User: My target is the PadR N-terminal domain-containing transcription regulator from bacteria, possibly just one domain of it: MDLLSRTEEIVLLAVYRLDGSAYGVTIRSEVQANTGINLSVGAVYVPLERLTRQGLLQTRAGEPTPERGGRSKRYYQITADGLAALQEVQRLHRAMWSNLPDPLALPEAELA

My starting nanobody is: QLQLQESGPGLVKPSETLSLTCTVSGGSISDDAYYWGWIRQPPGKGLEWIGHIDILAGPHYNPSLENRVTISVDTSKNQFSLKLSSVTAADTAVYYCAREDALDEDVVHRGQGTLVTVSS

Predicted structure:
Amino acid sequence: MDLLSRTEEIVLLAVYRLDGSAYGVTIRSEVQANTGINLSVGAVYVPLERLTRQGLLQTRAGEPTPERGGRSKRYYQITADGLAALQEVQRLHRAMWSNLPDPLALPEAELA
Amino acid sequence: QLQLQESGPGLVKPSETLSLTCTVSGGSISDDAYYWGWIRQPPGKGLEWIGHIDILAGPHYNPSLENRVTISVDTSKNQFSLKLSSVTAADTAVYYCAREDALDEDVVHRGQGTLVTVSS
């Protein structure tokens, strides 16, 4: 499994946190609310396209509406492979942050 | 305050080309957070999305119209335009220009609209 970029990790987590309500605006807002980072349009869509091509996200069409001229909105959902990728991120994080000398030492409970 | 104003002929003959311009004020057409689009509403019917243009990536069109539609931009005039070729009576509608958010393609601003009638 290739390492996710930082932006791919953050966007994939945002989709996971949104739990069925993930589209471009809500993904950008979720990232900003949790990190303070204001992603550009490209910084949202490039990782979304890559994650989808890798099978870590899948898309579904929302209901078409008259206000959108008959176009449907694209929603993103995490796949089983996406969830597995996030679990690997957690494992790698735990591994590299374990047993660090001061000042970055973490209590064992935060690593469990 | 963003304003969008449609301009162009209100009457077009069958088989000719419908041509409209949207003048943008209170914002820049080069803002990459947005796409610039056209929507129409035939009399007594719902809105139909015609297409939009991304300044950097180019235009995208409704597949039902794509063979007849050209959307272009003039950044020096802060304007974008619609050309719809080979019109018929079915193309009679109120035409709106619009600003869409680039993330989801939601229409966030729309002009007042201009009626274009296709008639002999």

How does it sit on the target?

Model: The structures and outcomes here are all computed predictions, unverified by measurement. Numbering runs sequentially along each chain, without an antibody scheme.

CDR3 makes most of the contacts. Its L103 rests against target G24, V41 and V44, while D104 hydrogen-bonds to the backbone of target G24 and V25. Binder E100 and E105 form salt bridges with target R71, and binder D106 with target R68 and K73. Framework W49 shares a backbone hydrogen bond with target G69.

User: I'm planning to introduce D32E into the binder. What happens to binding?

Model: D32, in CDR1, has no steady target contact. Predicted binding decreases. The mutant has no reliable pose, so contacts cannot explain the loss.

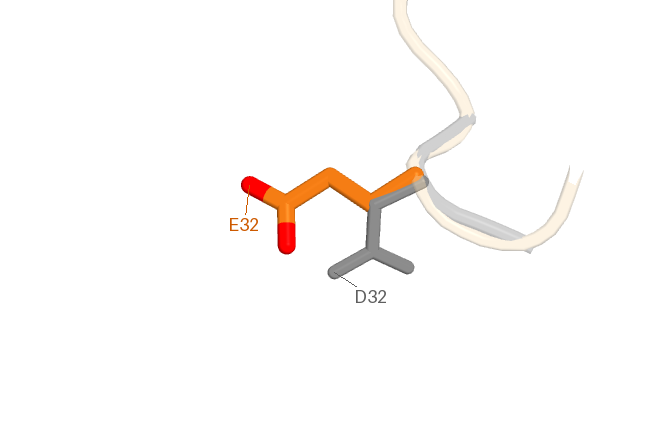
D32E is overlaid on the earlier pose, with the old side chain gray and the new orange; target residues, blue in close-ups, are too distant to appear. In every panel, a dashed line is a polar contact in that particular model; the description keeps to bonds found in a majority of the models.

User: Does the D54R, D106Q mutant represent an improvement?

Model: D54 in CDR2 has no consistent partner, while D106 pairs with target R68 and K73. Yes, an improvement is predicted, and this becomes the incumbent, the design that further substitutions build on. R54 lies against target V41, and Q106 against target R68. Framework I39 and L47 reach target G69, although binder E100 loses its salt bridge. The interface seems to resettle, and neither substitution can take sole credit.

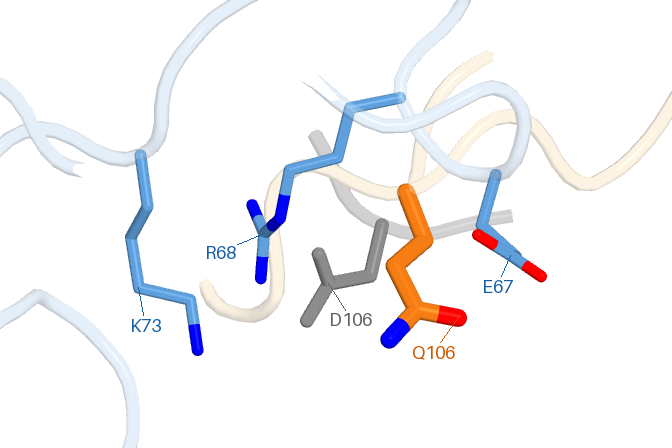
D106Q is shown with target E67, R68 and K73.

User: How does D32E on this background compare with the incumbent in affinity?

Model: D32 now grazes target V41 and G42. The mutant is predicted to fall far short. It finds no dependable placement, leaving the cause unclear.

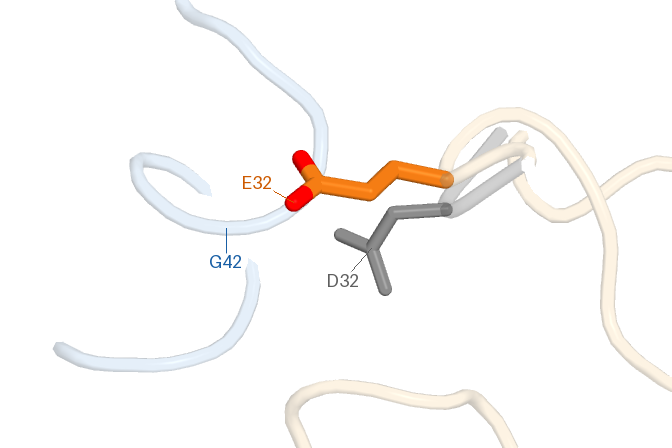
D32E is overlaid on the earlier pose beside target G42.

User: I'm planning Y35G. What happens to binding?

Model: Y35 in CDR1 only brushes target Y45. Predicted binding increases, and Y35G is kept. Glycine makes no steady contact, but binder R54 leaves target V41 for a salt bridge with target E49, despite the nearby positive charge of target R74. The backbone of binder L56 hydrogen-bonds to target Y45, replacing a bond from binder A102. Removing the ring may let CDR2 settle against this helix.

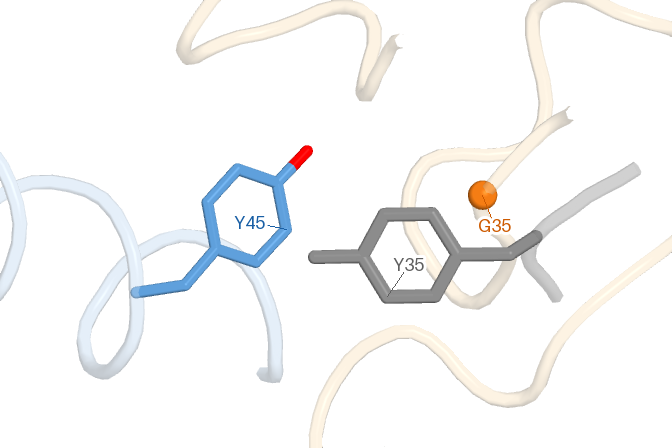
Y35G is shown with target Y45.

User: Is R54K with L103F an improvement?

Model: R54 touches target Y45 and pairs with E49, while L103 nestles among target G24, R28, V41, V44 and Y45. No, a large regression is predicted, without a trustworthy pose. Phenylalanine may crowd the leucine's pocket, but the lysine could also contribute.

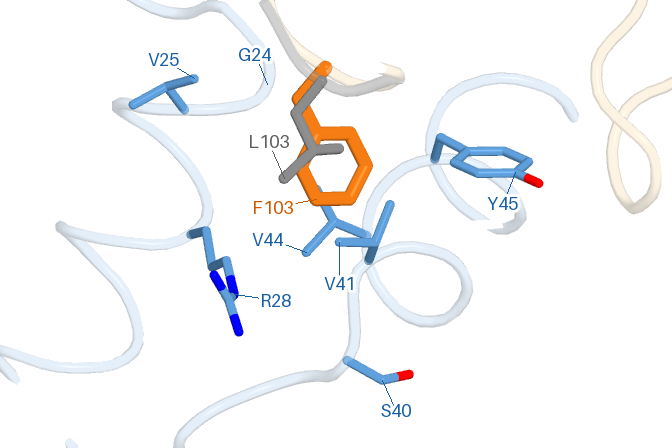
L103F is overlaid on the earlier pose near target G24, R28, V41, V44 and Y45.

User: How does R54L with P59T compare with the incumbent?

Model: R54 engages target Y45 and E49, whereas P59 in CDR2 has no regular contact. Predicted affinity matches closely, so the incumbent stays. L54 still rests on target Y45, T59 finds no steady partner, and binder H60 loses its hydrogen bond to target R74. Packing may matter more than charge at binder position 54, unless the threonine compensates.

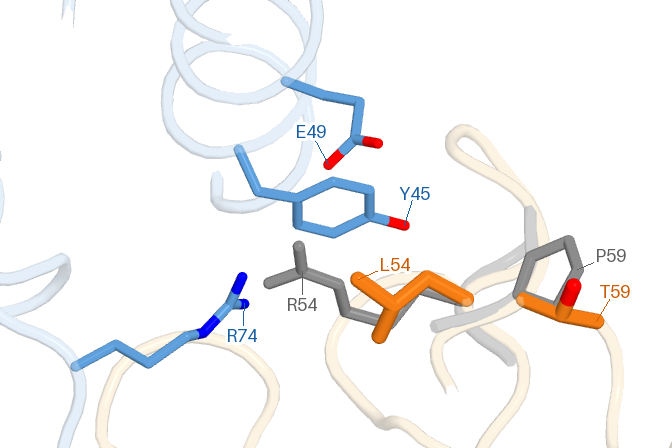
R54L and P59T are shown with target Y45, E49 and R74.

User: What happens to binding if I introduce L103S?

Model: L103 fills the pocket lined by target V41, V44 and Y45. Predicted binding decreases sharply, and no convincing pose emerges. Small, polar serine probably cannot replace leucine's hydrophobic packing.

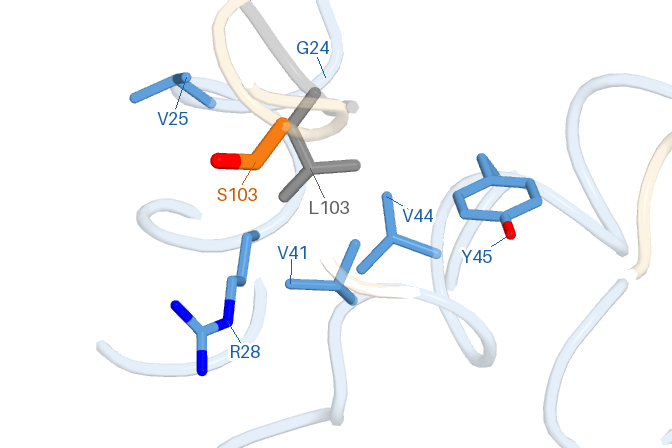
L103S is overlaid on the earlier pose near target G24, V41, V44 and Y45.

User: Does D32R with L103I improve binding?

Model: D32 skims target V41, G42 and Y45, and L103 occupies the neighbouring pocket. No, the prediction is a large regression. R32 only brushes target Y45 and V46. I103 stays in the pocket, losing target R28 and reaching L48, while CDR2 loses its salt bridge to target E49 and its backbone hydrogen bond to Y45. Either isoleucine's different branching or the reversed charge might shift the binder.

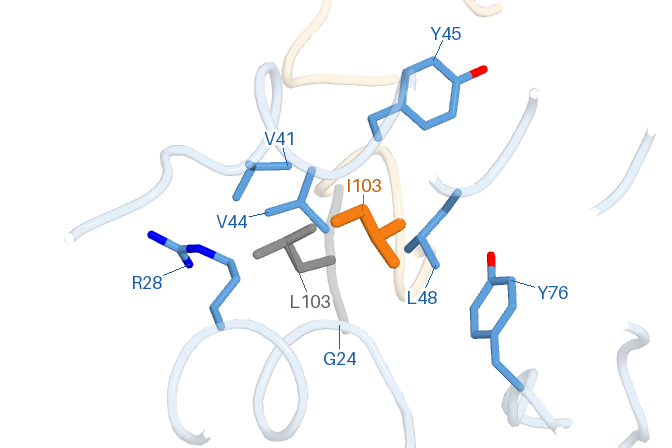
L103I is shown with target G24, R28, V41, V44, Y45, L48 and Y76.

User: How does A33K with L103D compare in affinity?

Model: A33 in CDR1 lightly touches target V41, which also lines the pocket around binder L103. The mutant falls far short in predicted affinity and has no reliable pose. Burying a carboxylate among valines is probably costly, though the lysine's effect cannot be separated.

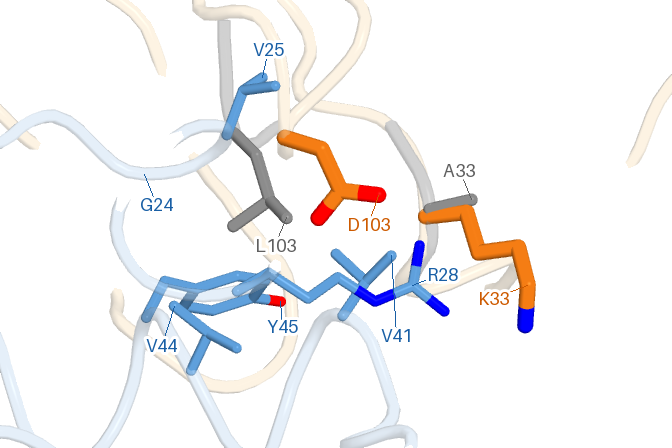
L103D and A33K are overlaid on the earlier pose near target R28, V41, V44 and Y45.

User: I'm planning D32E on the present incumbent. What happens?

Model: D32 makes only glancing contact with target V41, G42 and Y45. Predicted binding increases, and E32 is carried forward. It hydrogen-bonds to the backbone of target G42, near the start of a helix, where exposed amides often welcome a carboxylate. The same substitution fares badly just before Y35G, so the extra reach probably helps only once that change has rearranged the interface.

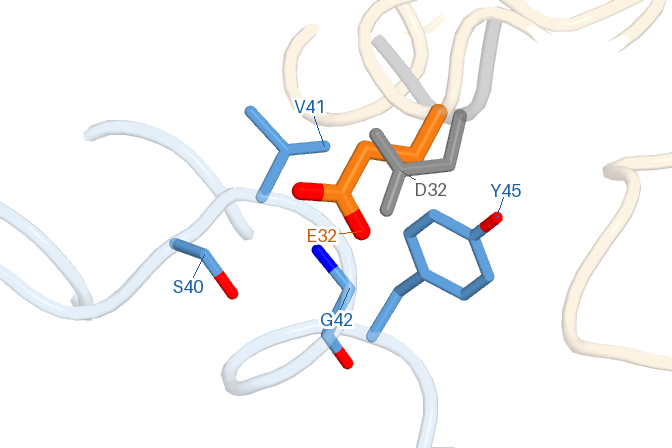
D32E is shown with target S40, V41, G42 and Y45.

User: Is E32G with H60F an improvement?

Model: E32 bonds to target G42, while H60 in CDR2 leans on target R74 and hydrogen-bonds to it. No, a regression is predicted. G32 merely grazes target V41 and Y45, and F60 lies against target R71 and R74. Both hydrogen bonds disappear, but this mutant alone cannot show which matters.

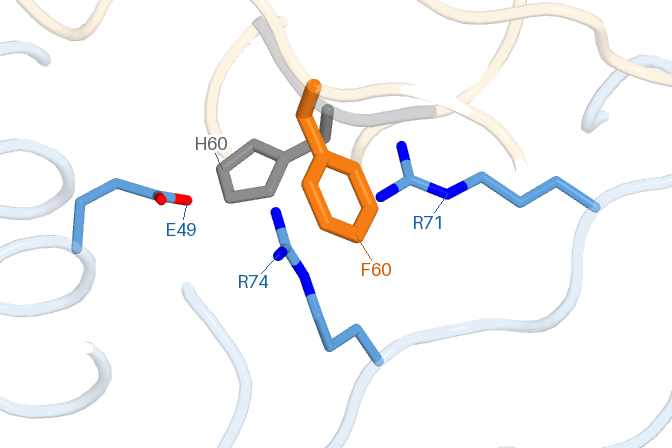
H60F is shown with target E49, R71 and R74.

User: How does R54Y compare with the incumbent?

Model: R54 rests on target Y45 and pairs with E49. The mutant is predicted to fall short. Y54 keeps the contact with target Y45 and bonds to the G42 backbone, but binder L56 loses its hold on target Y45 and V46. Since leucine appears tolerated here, the bulky ring displacing its neighbour is a likelier cause than the lost charge.

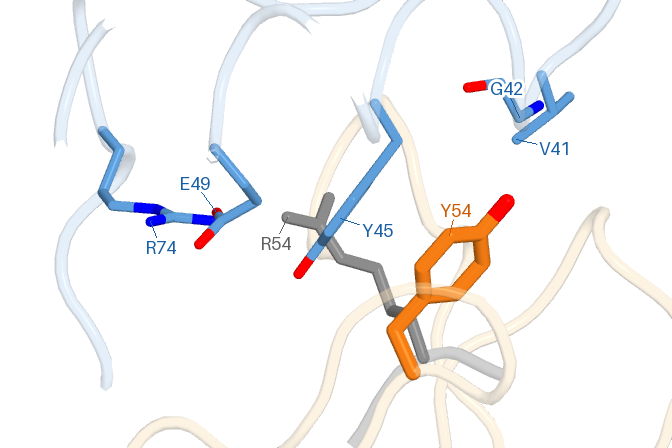
R54Y is shown with target V41, G42, Y45, E49 and R74.

User: What happens to binding with E32G alone?

Model: E32 holds the backbone of target G42. Predicted binding decreases sharply. G32 scarcely reaches target V41 and Y45, binder H60 loses its packing against target R74, and binder L103 loses target V25. This suggests that glutamate anchors the wider interface. The drop is milder when H60F accompanies it, so phenylalanine may partly compensate.

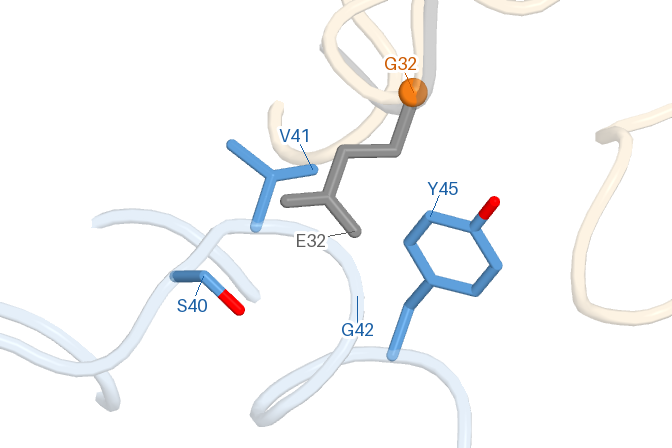
E32G is shown with target S40, V41, G42 and Y45.

User: Does L103Y represent an improvement?

Model: L103 is surrounded by target G24, V25, R28, V41, V44 and Y45. No, a large regression is expected, with no credible placement. Tyrosine is probably too large and rigid for this space.

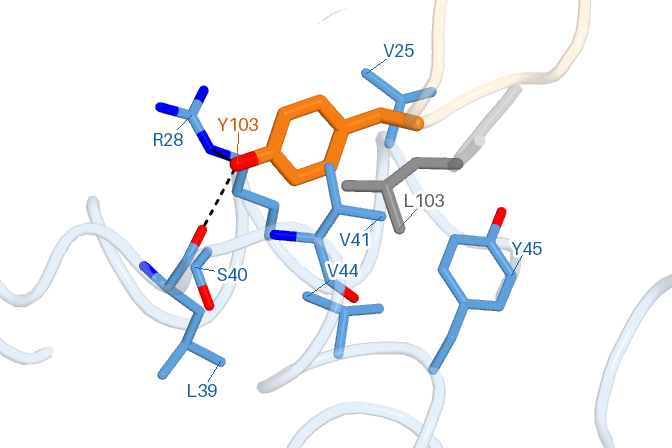
L103Y is overlaid on the earlier pose near target V25, R28, L39, V41, V44 and Y45.

User: How does D104T with V107N compare in affinity?

Model: In CDR3, D104 touches target V25 and forms a salt bridge with R68, while V107 lies against target R68 and shares a backbone hydrogen bond with E67. Predicted affinity falls short. Both new residues keep their backbone bonds, but the salt bridge goes, N107 leans on target E67 instead, and binder H60 lets go of target R74. Losing an acid beside this basic loop may hurt, though neither substitution is isolated.

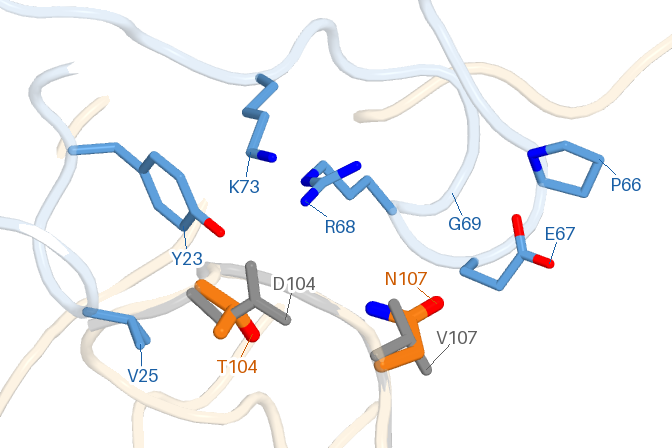
D104T and V107N are shown with target Y23, V25, P66, E67, R68, G69 and K73.

User: I'm planning L103H. What happens to binding?

Model: L103 sits between the target helices carrying V25 and V44. Predicted binding decreases steeply, and the pose is uncertain. A flat, polar ring probably suits this largely nonpolar pocket poorly.

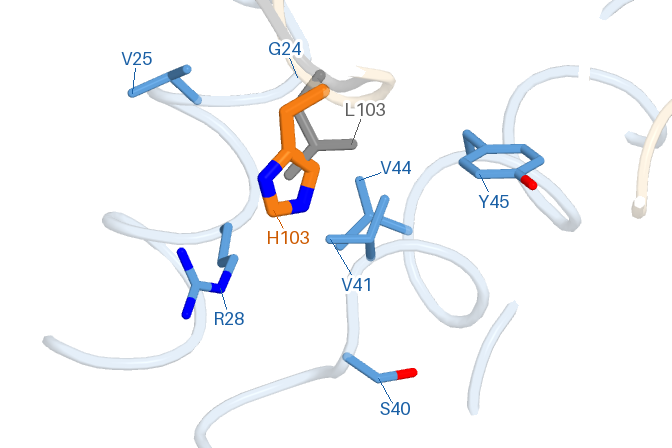
L103H is overlaid on the earlier pose near target V25, R28, V41, V44 and Y45.

User: Which design comes out best overall?

Model: The one carrying D32E, Y35G, D54R and D106Q. It is predicted to bind far better than the start, with moderate confidence in its interface: QLQLQESGPGLVKPSETLSLTCTVSGGSISDEAYGWGWIRQPPGKGLEWIGHIRILAGPHYNPSLENRVTISVDTSKNQFSLKLSSVTAADTAVYYCAREDALDEQVVHRGQGTLVTVSS

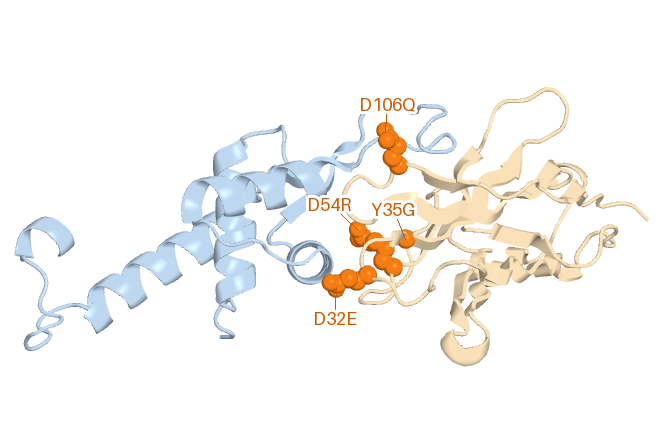
The whole final complex shows the target in pale blue, the binder in pale orange and the changed side chains as orange spheres.

User: What does this target want from a binder?

Model: The predictions favor leucine at binder position 103, in the pocket formed by target G24, V25, R28, V41, V44 and Y45. Serine, tyrosine and histidine each fare much worse alone, as do phenylalanine, isoleucine and aspartate in double mutants.

Along the target helix bearing Y45, they favor glycine at binder position 35 and, with that in place, glutamate at 32 to reach the target G42 backbone. Binder position 54 appears to suit arginine or leucine against target Y45, with binder L56 and A57 packed alongside.

Around the target's basic loop, the favored design pairs binder D104 with target R68 and binder E105 with target R71 and R74, while binder Q106 is neutral. Binder W49 and V107 add backbone hydrogen bonds to target G69 and E67, respectively.

The predictions argue against replacing binder L103, trimming E32 to glycine, putting tyrosine at 54 or combining D104T with V107N.